The target is a response regulator from Cyanophyceae.

Target sequence: MAVRSSLSGLRVLLVDDDVDSGEFLTLGLELYRIEVHFVRSAREALEAFVRLRPDILISDIAMPGEDGYSLIRKITQLEASQTRTTPAIAVTALPDDRWKALSMGYDAFLRKPIDLKVLIDTIAELAVHSRLSA

Starting minibinder sequence: GEEEGEEGEEEEEEEEEEEKIKFLEKYREFTAYLSDYKKKNPEKAELVDFIKRILKLIPKLGLPDNLASLAEIAKEMLKQ

This is the structural model for those sequences.
Amino acid sequence: MAVRSSLSGLRVLLVDDDVDSGEFLTLGLELYRIEVHFVRSAREALEAFVRLRPDILISDIAMPGEDGYSLIRKITQLEASQTRTTPAIAVTALPDDRWKALSMGYDAFLRKPIDLKVLIDTIAELAVHSRLSA
Amino acid sequence: GEEEGEEGEEEEEEEEEEEKIKFLEKYREFTAYLSDYKKKNPEKAELVDFIKRILKLIPKLGLPDNLASLAEIAKEMLKQ
């Protein structure tokens, strides 16, 4: 089915302190006409989340200062009074910690280096779920 | 007819997508090489960053024809 057409205009907040990783993912997602807002810290991510109201969050876990677990906790608190939640994808190079990421509020977990096709498929699945819940 | 036309378009789009993904994977490999080079040769950090900026612009300006040639040119520039 037309995965590419279903992702056009989708708004992603991408959080990663590594500029090279963030730029690679931005270029990859833009192939599918996804709108990407890239920030490099959990604090910037929280500020952008409130302002932009993204459709999907993609966040690195291991970030200096506040990590991706702190970020998802704060986003979950912001969304506690809402009927919709923003799907979130955890990304990390660290030892496999899938269970912790999912238990903390992430909806998916991907290991670095990111396989772009896997990421796109994950986004498509989460975006379909979000549309059905709307 | 119409069904055949749709299959032809989807097949062509998948091939273009696959080629773009393969380019971006090579782009990631080369930028990882450049980042490792910068770590080992900090005196060349500005040159590495310049090369990365150029590489980032190529996909936005059109389909790149030959990343391997650009990678070879960049490696020669770094040898200075």
């Amino acid at each position: 089915m037309a995965v590419r057409s279903s992702l056009s205009g989708l708004r992603v907040l991408l959080v990663d302190d590594d500029v090279d990783s963030g730029e690679f993912l931005t270029l990859g997602l833009e192939l599918y006409r996804i709108e990407v807002h890239f920030v490099r810290s959990a604090r910037e991510a929280l500020e952008a989340f409130v302002r932009l109201r993204p459709d999907i969050l993609i966040s690195d876990i291991a970030m200096p200062g506040e990590d991706g677990y702190s970020l998802i906790r704060k986003i979950t608190q912001l969304e506690a009074s809402q009927t919709r939640t923003t799907p979130a994808i955890a990304v990390t190079a660290l030892p496999d910690d899938r269970w912790k990421a999912l238990s903390m509020g992430y909806d998916a977990f991907l290991r670095k280096p990111i396989d772009l096709k896997v990421l796109i498929d994950t986004i498509a699945e989460l975006a379909v779920h979000s549309r059905l819940s709307a | 007819g119409e069904e055949e036309g749709e299959e032809g378009e989807e097949e062509e789009e998948e091939e273009e997508e696959e080629e773009k993904i393969k380019f971006l994977e090579k782009y990631r490999e080369f930028t990882a090489y450049l980042s490792d080079y910068k770590k080992k040769n900090p005196e060349k950090a500005e040159l590495v960053d310049f090369i990365k900026r150029i590489l980032k612009l190529i996909p936005k300006l059109g389909l790149p024809d030959n990343l391997a040639s650009l990678a070879e040119i960049a490696k020669e520039m770094l040898k200075q």

All structures and effects on binding described here are computed from a model's assessment of the interface, and none is measured.

The first variant carries the binder edit Thr31→Val, and the predicted effect is positive. Threonine at this position in helix 1 only grazes target Asp20, whereas valine rests against it. The two side chains have nearly the same shape, but valine has a methyl in place of the hydroxyl, so the gain plausibly comes from closer nonpolar contact. This variant becomes the best design so far.

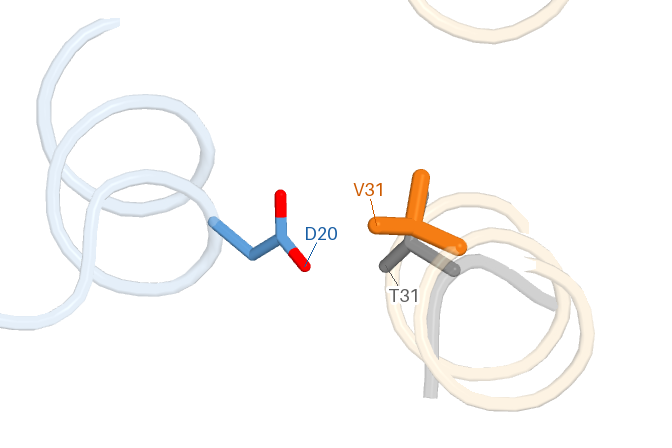
Thr31→Val is shown beside target Asp20, with the old side chain in gray, the new one in orange and the target in blue. These views use one predicted model apiece and draw its polar contacts as dashes; some don't hold up in repeat predictions, and the text doesn't count them.

Arg28→Met, also in helix 1, is expected to reduce affinity sharply. The arginine lies against target Phe24 and hydrogen bonds to the backbone of target Ile114. Methionine is long and flexible but cannot donate that bond, which may explain the loss, although the modelled complex is too uncertain to show its contacts. The binder keeps Arg28.

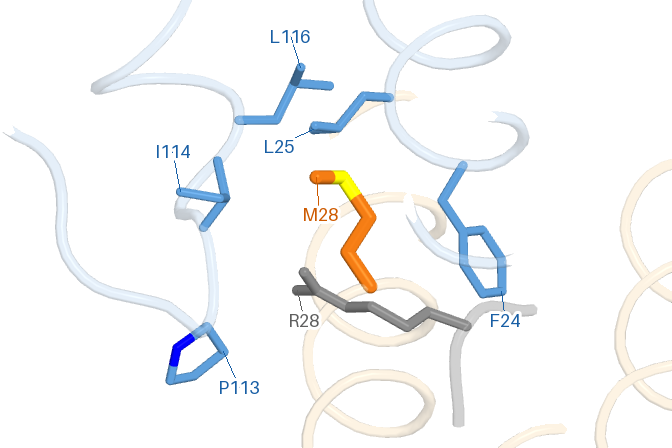
Arg28→Met is shown with target Phe24, Leu25, Pro113, Ile114 and Leu116.

Made together, Val31→Leu and Lys56→Asn are computed to be strongly unfavorable. Leucine, despite its greater size, retains only a faint contact with target Asp20. In helix 2, asparagine still lies against target Glu23, but a neutral hydrogen bond replaces the lysine's salt bridge. The poorer fit, the lost charge pair or both could be responsible, and neither edit is kept.

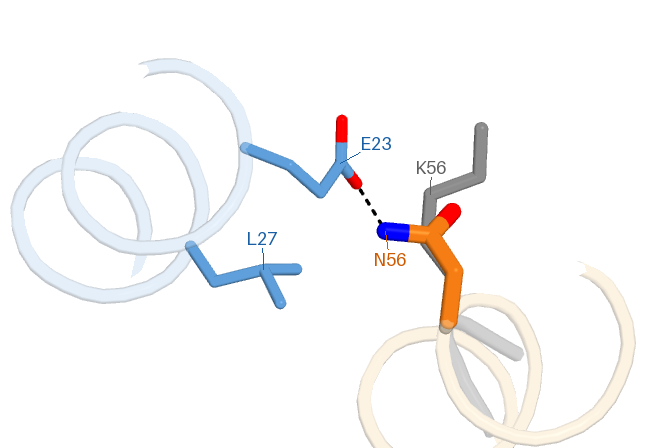
Lys56→Asn is shown with target Glu23 and Leu27.

The Arg28→Tyr edit is predicted to destabilize the complex severely. The binder can no longer be placed reliably on the target, so there are no new contacts to compare. A rigid aromatic ring presumably cannot reproduce the way arginine both leans on target Phe24 and reaches the backbone of target Ile114. The best design so far is unchanged.

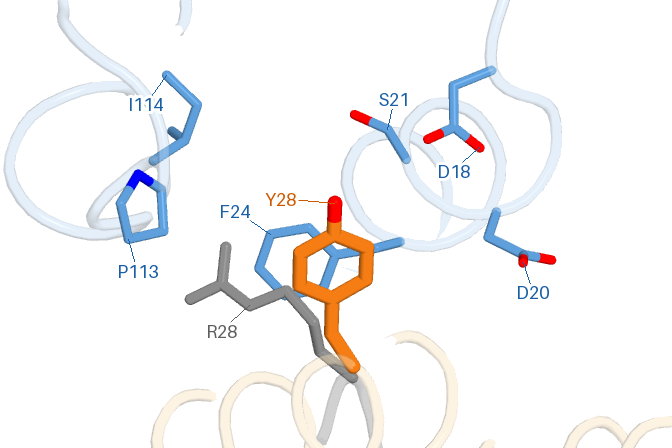
Arg28→Tyr is shown with target Asp18, Asp20, Ser21, Phe24, Pro113 and Ile114.

A variant combining Glu17→Leu and Pro59→Ala is expected to enhance affinity. In helix 1, the glutamate touches target Tyr32 and hydrogen bonds to it, while leucine gives up that bond and sits against both target Leu31 and Tyr32. In helix 2, alanine makes lighter contact with target Leu27 than proline does. Better coverage of a hydrophobic patch is a reasonable explanation, but alanine also suits a helix better than proline, and the two contributions cannot be separated. Both edits are carried forward.

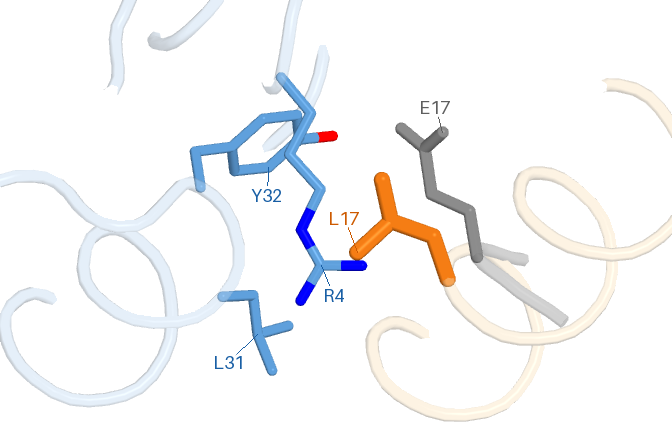
Glu17→Leu is shown with target Arg4, Leu31 and Tyr32.

For Glu18→Ala, the predicted effect is neutral. The helix 1 glutamate forms a salt bridge with target Lys117, and alanine has no lasting contact with the target. This charge pair appears to contribute little, as is common for salt bridges that compete with water. The edit is not adopted.

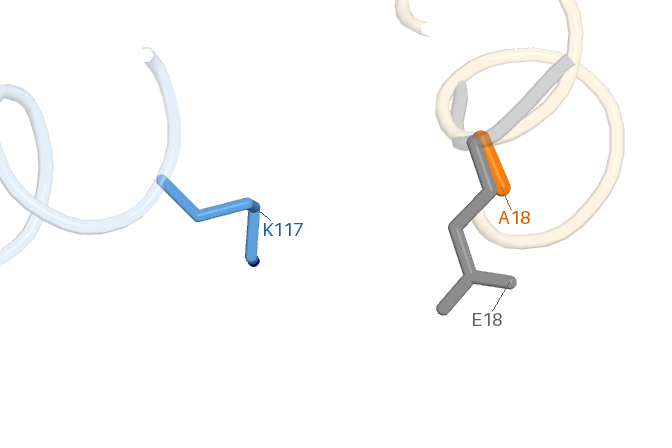
Glu18→Ala is shown with target Lys117.

Glu14→Gln leaves the expected affinity about the same. The glutamate, in helix 1, touches target Met1, a contact that glutamine does not maintain. Elsewhere, binder Lys60 gains a salt bridge with target Glu30, while binder Glu18 loses its bridge with target Lys117. These changes may offset one another or may each be minor, and the binder retains Glu14.

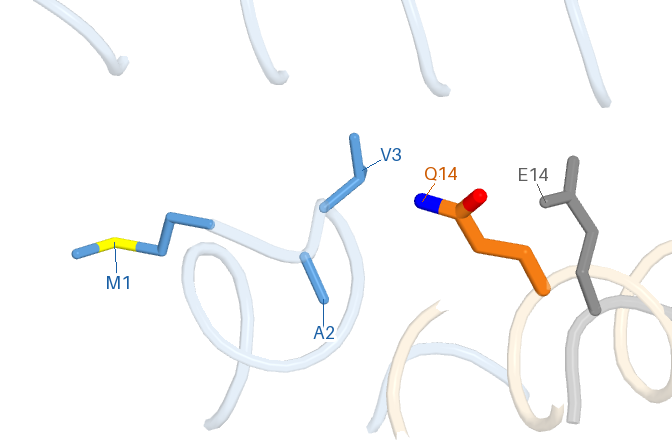
Glu14→Gln is shown with target Met1, Ala2 and Val3.

Pairing Glu18→Gln with Leu24→Tyr in helix 1 has a strongly negative predicted effect. Before the edits, binder Glu18 pairs with target Lys117, and binder Leu24 nestles among target Phe24, Leu27 and Leu31. Afterward, no dependable binding arrangement emerges. Since alanine is tolerated at position 18, suspicion falls on the tyrosine, whose larger, polar-tipped ring may not fit this hydrophobic site, though that edit is not tested alone. Both edits are dropped.

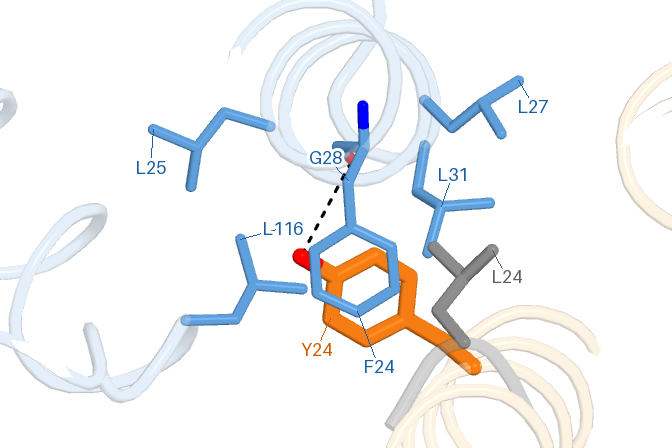
Leu24→Tyr is shown with target Phe24, Leu25, Leu27, Gly28, Leu31 and Leu116.

In helix 2, Lys56→Phe is predicted to stabilize the complex. Phenylalanine forfeits the lysine's salt bridge with target Glu23, but stays in contact with that residue and also reaches target Leu27. Nearby, binder Lys52 settles against target Asp20, binder Ala59 closes on target Leu27, and binder Lys60 forms a salt bridge with target Glu30. The added hydrophobic contact and a closer fit along the helix seem to outweigh the lost charge pair. This variant is now the best design so far.

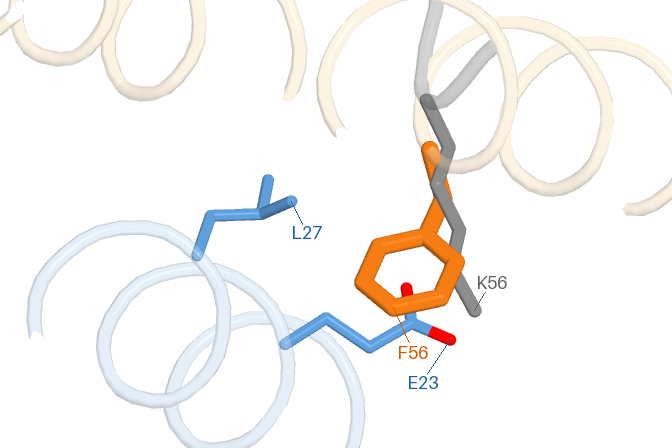
Lys56→Phe is shown with target Glu23 and Leu27.

The charge reversal Lys22→Glu is computed to be neither favorable nor unfavorable. Although the position belongs to helix 1, which supplies much of the interface, neither side chain engages the target consistently. That probably explains why the sign of the charge matters so little, and the edit is set aside.

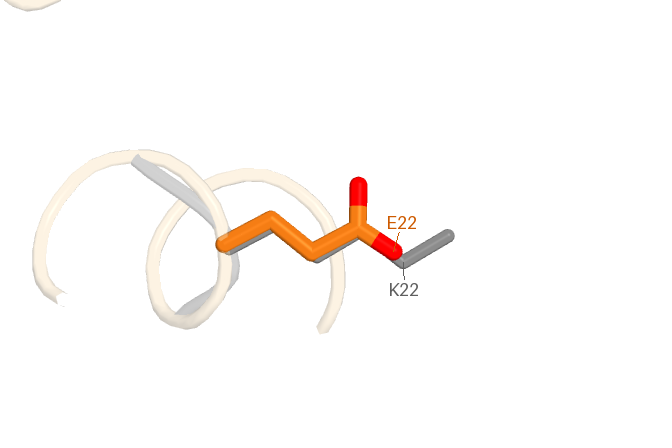
Lys22→Glu is shown with no target residue near enough to draw.

With Arg28→Ile, affinity is expected to fall steeply. Isoleucine only brushes target Phe24, Leu25 and Ile114, and the hydrogen bond to the target backbone disappears. The binder shifts, bringing its Ile21, Glu25 and Val31 against target Tyr32, Leu116 and Phe24, respectively. At the same time, binder Glu18 loses its salt bridge with target Lys117, binder Tyr27 leaves target Leu27, and binder Ser35 loses its hydrogen bond to target Asp20. Taken with the methionine and tyrosine variants, this suggests that the reach and hydrogen bonding of arginine hold helix 1 in register. Arg28 stays.

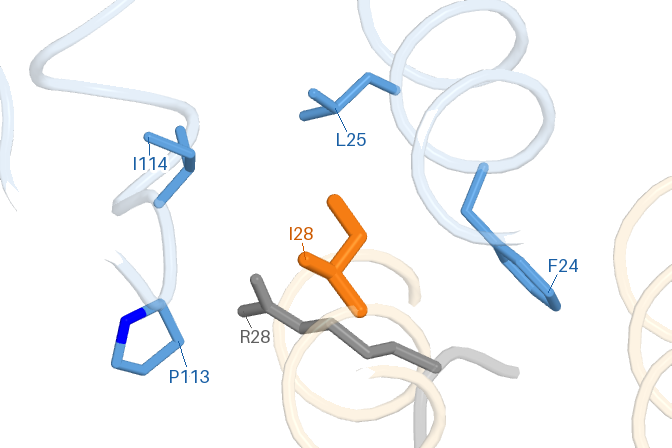
Arg28→Ile is shown with target Phe24, Leu25, Pro113 and Ile114.

Glu72→Lys has essentially no predicted effect. The position lies in helix 3, and neither glutamate nor lysine makes a persistent contact with the target, so the reversed charge apparently has no partner to attract or repel across the interface. The edit is not carried forward.

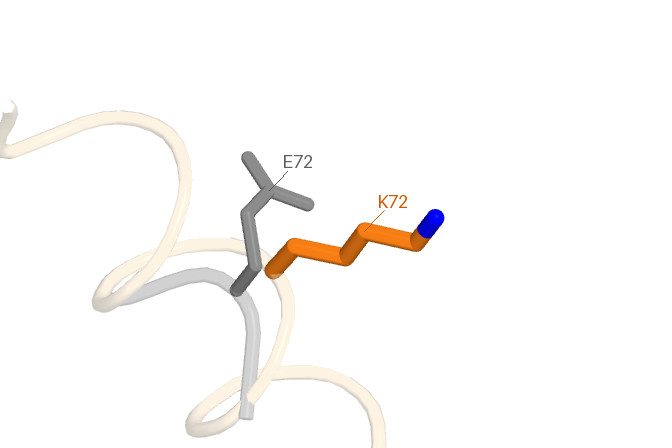
Glu72→Lys is shown with no target residue within drawing range.

Ala68→Glu, also in helix 3, is predicted to leave the stability of the complex about where it is. Alanine has no regular contact with the target, and the longer, charged glutamate gains none. This fits a helix with little direct part in the interface, and the binder keeps Ala68.

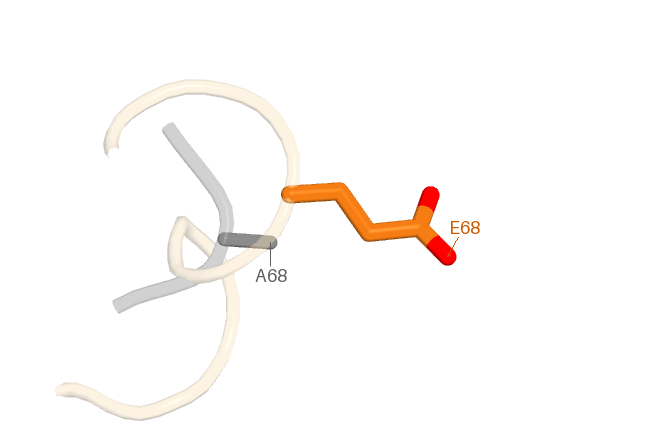
Ala68→Glu is shown without target residues, as none is close enough.

The computed effect of Glu25→Ile is neutral. Both side chains at this helix 1 position only skim target Phe24. Extra hydrophobicity seems to bring no benefit when the side chain fails to make closer contact, even beside an aromatic residue. The best design so far retains Glu25.

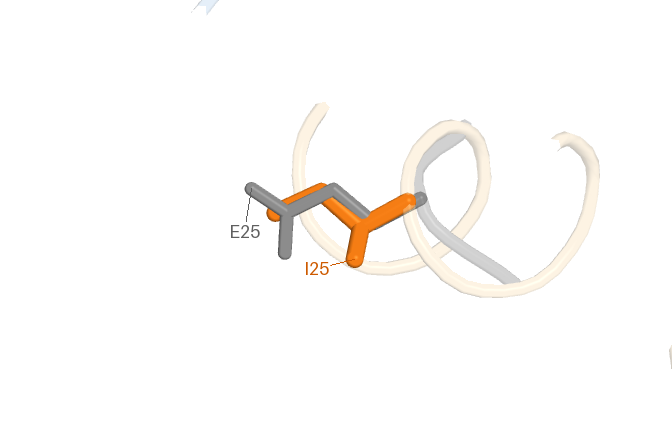
Glu25→Ile is shown with no target residue close enough to be drawn.

Phe56→Tyr is expected to make little difference to affinity. Tyrosine lies against target Glu23 and Leu27 just as phenylalanine does. The shared aromatic ring therefore appears to be the useful feature at this helix 2 position, with the hydroxyl tolerated but adding nothing evident. Phenylalanine is retained.

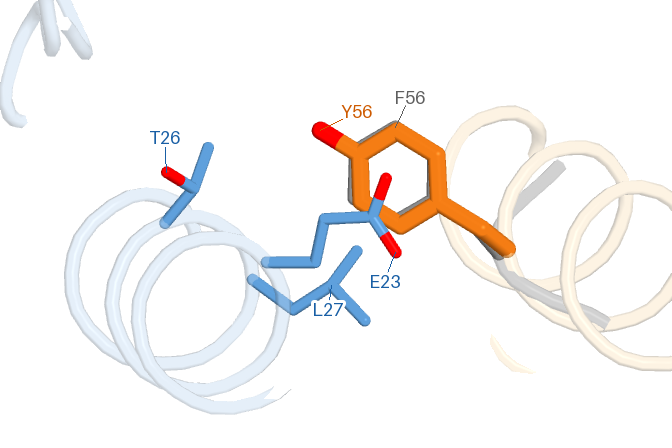
Phe56→Tyr is shown with target Glu23, Thr26 and Leu27.

In a loop of the binder, Pro64→Ala is computed to be favorable. Neither residue has a sustained contact with the target, so the contacts do not explain the result. Removing proline's backbone constraint might let the adjoining helices settle differently, but this is conjecture. The edit is kept.

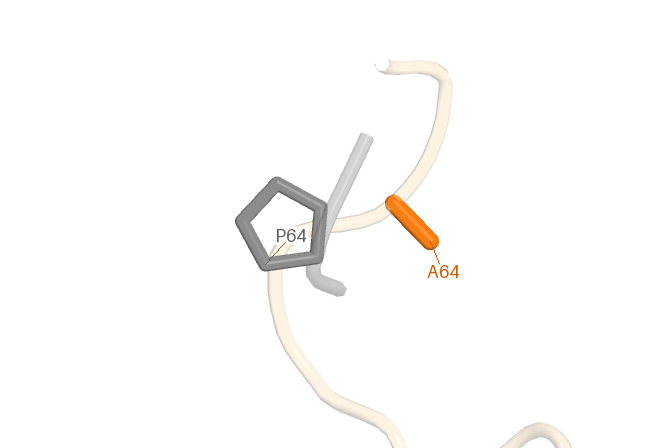
Pro64→Ala is shown with no target residue near enough to appear.

This last variant is the best design overall. It carries Glu17→Leu, Thr31→Val, Lys56→Phe, Pro59→Ala and Pro64→Ala, which together are expected to enhance affinity greatly over the starting design, and its interface is predicted with confidence.

Final minibinder sequence: GEEEGEEGEEEEEEEELEEKIKFLEKYREFVAYLSDYKKKNPEKAELVDFIKRILFLIAKLGLADNLASLAEIAKEMLKQ

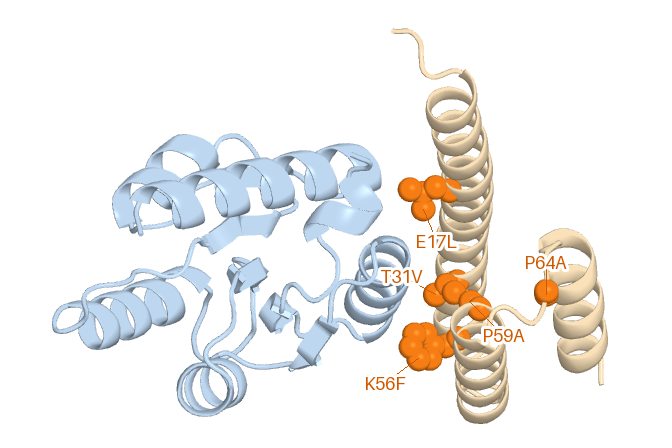
The whole final complex is shown with the target in pale blue, the binder in pale orange and the side chains that differ from the start as orange spheres.

The predictions favor a binder that covers the hydrophobic surface formed by target Phe24, Leu27, Leu31 and Tyr32. In helix 1, binder Leu24 occupies the middle of this surface, flanked by binder Tyr27 and Leu17, although the leucine at position 17 is supported only jointly with alanine at 59. The clearest preference is for arginine at binder position 28, where it meets target Phe24 and hydrogen bonds to the backbone of target Ile114. Binder position 31 favors a compact valine against target Asp20, and position 56 an aromatic ring, either phenylalanine or tyrosine, spanning target Glu23 and Leu27. Alanine is preferred to proline at loop position 64, for reasons that remain unclear.

Polar and basic side chains meet the target's acidic residues in the final model: binder Ser35 and Lys52 pair with target Asp20, binder Arg53 with target Glu23, and binder Lys60 with target Glu30. None of these is edited, so their individual worth is unknown. The single edits tried at binder positions 14, 18, 22, 25, 68 and 72 offer no predicted gain. The predictions argue most strongly against replacing binder Arg28 with methionine, tyrosine or isoleucine. On the less direct evidence of paired edits, they also discourage tyrosine at binder position 24, and leucine at 31 combined with asparagine at 56.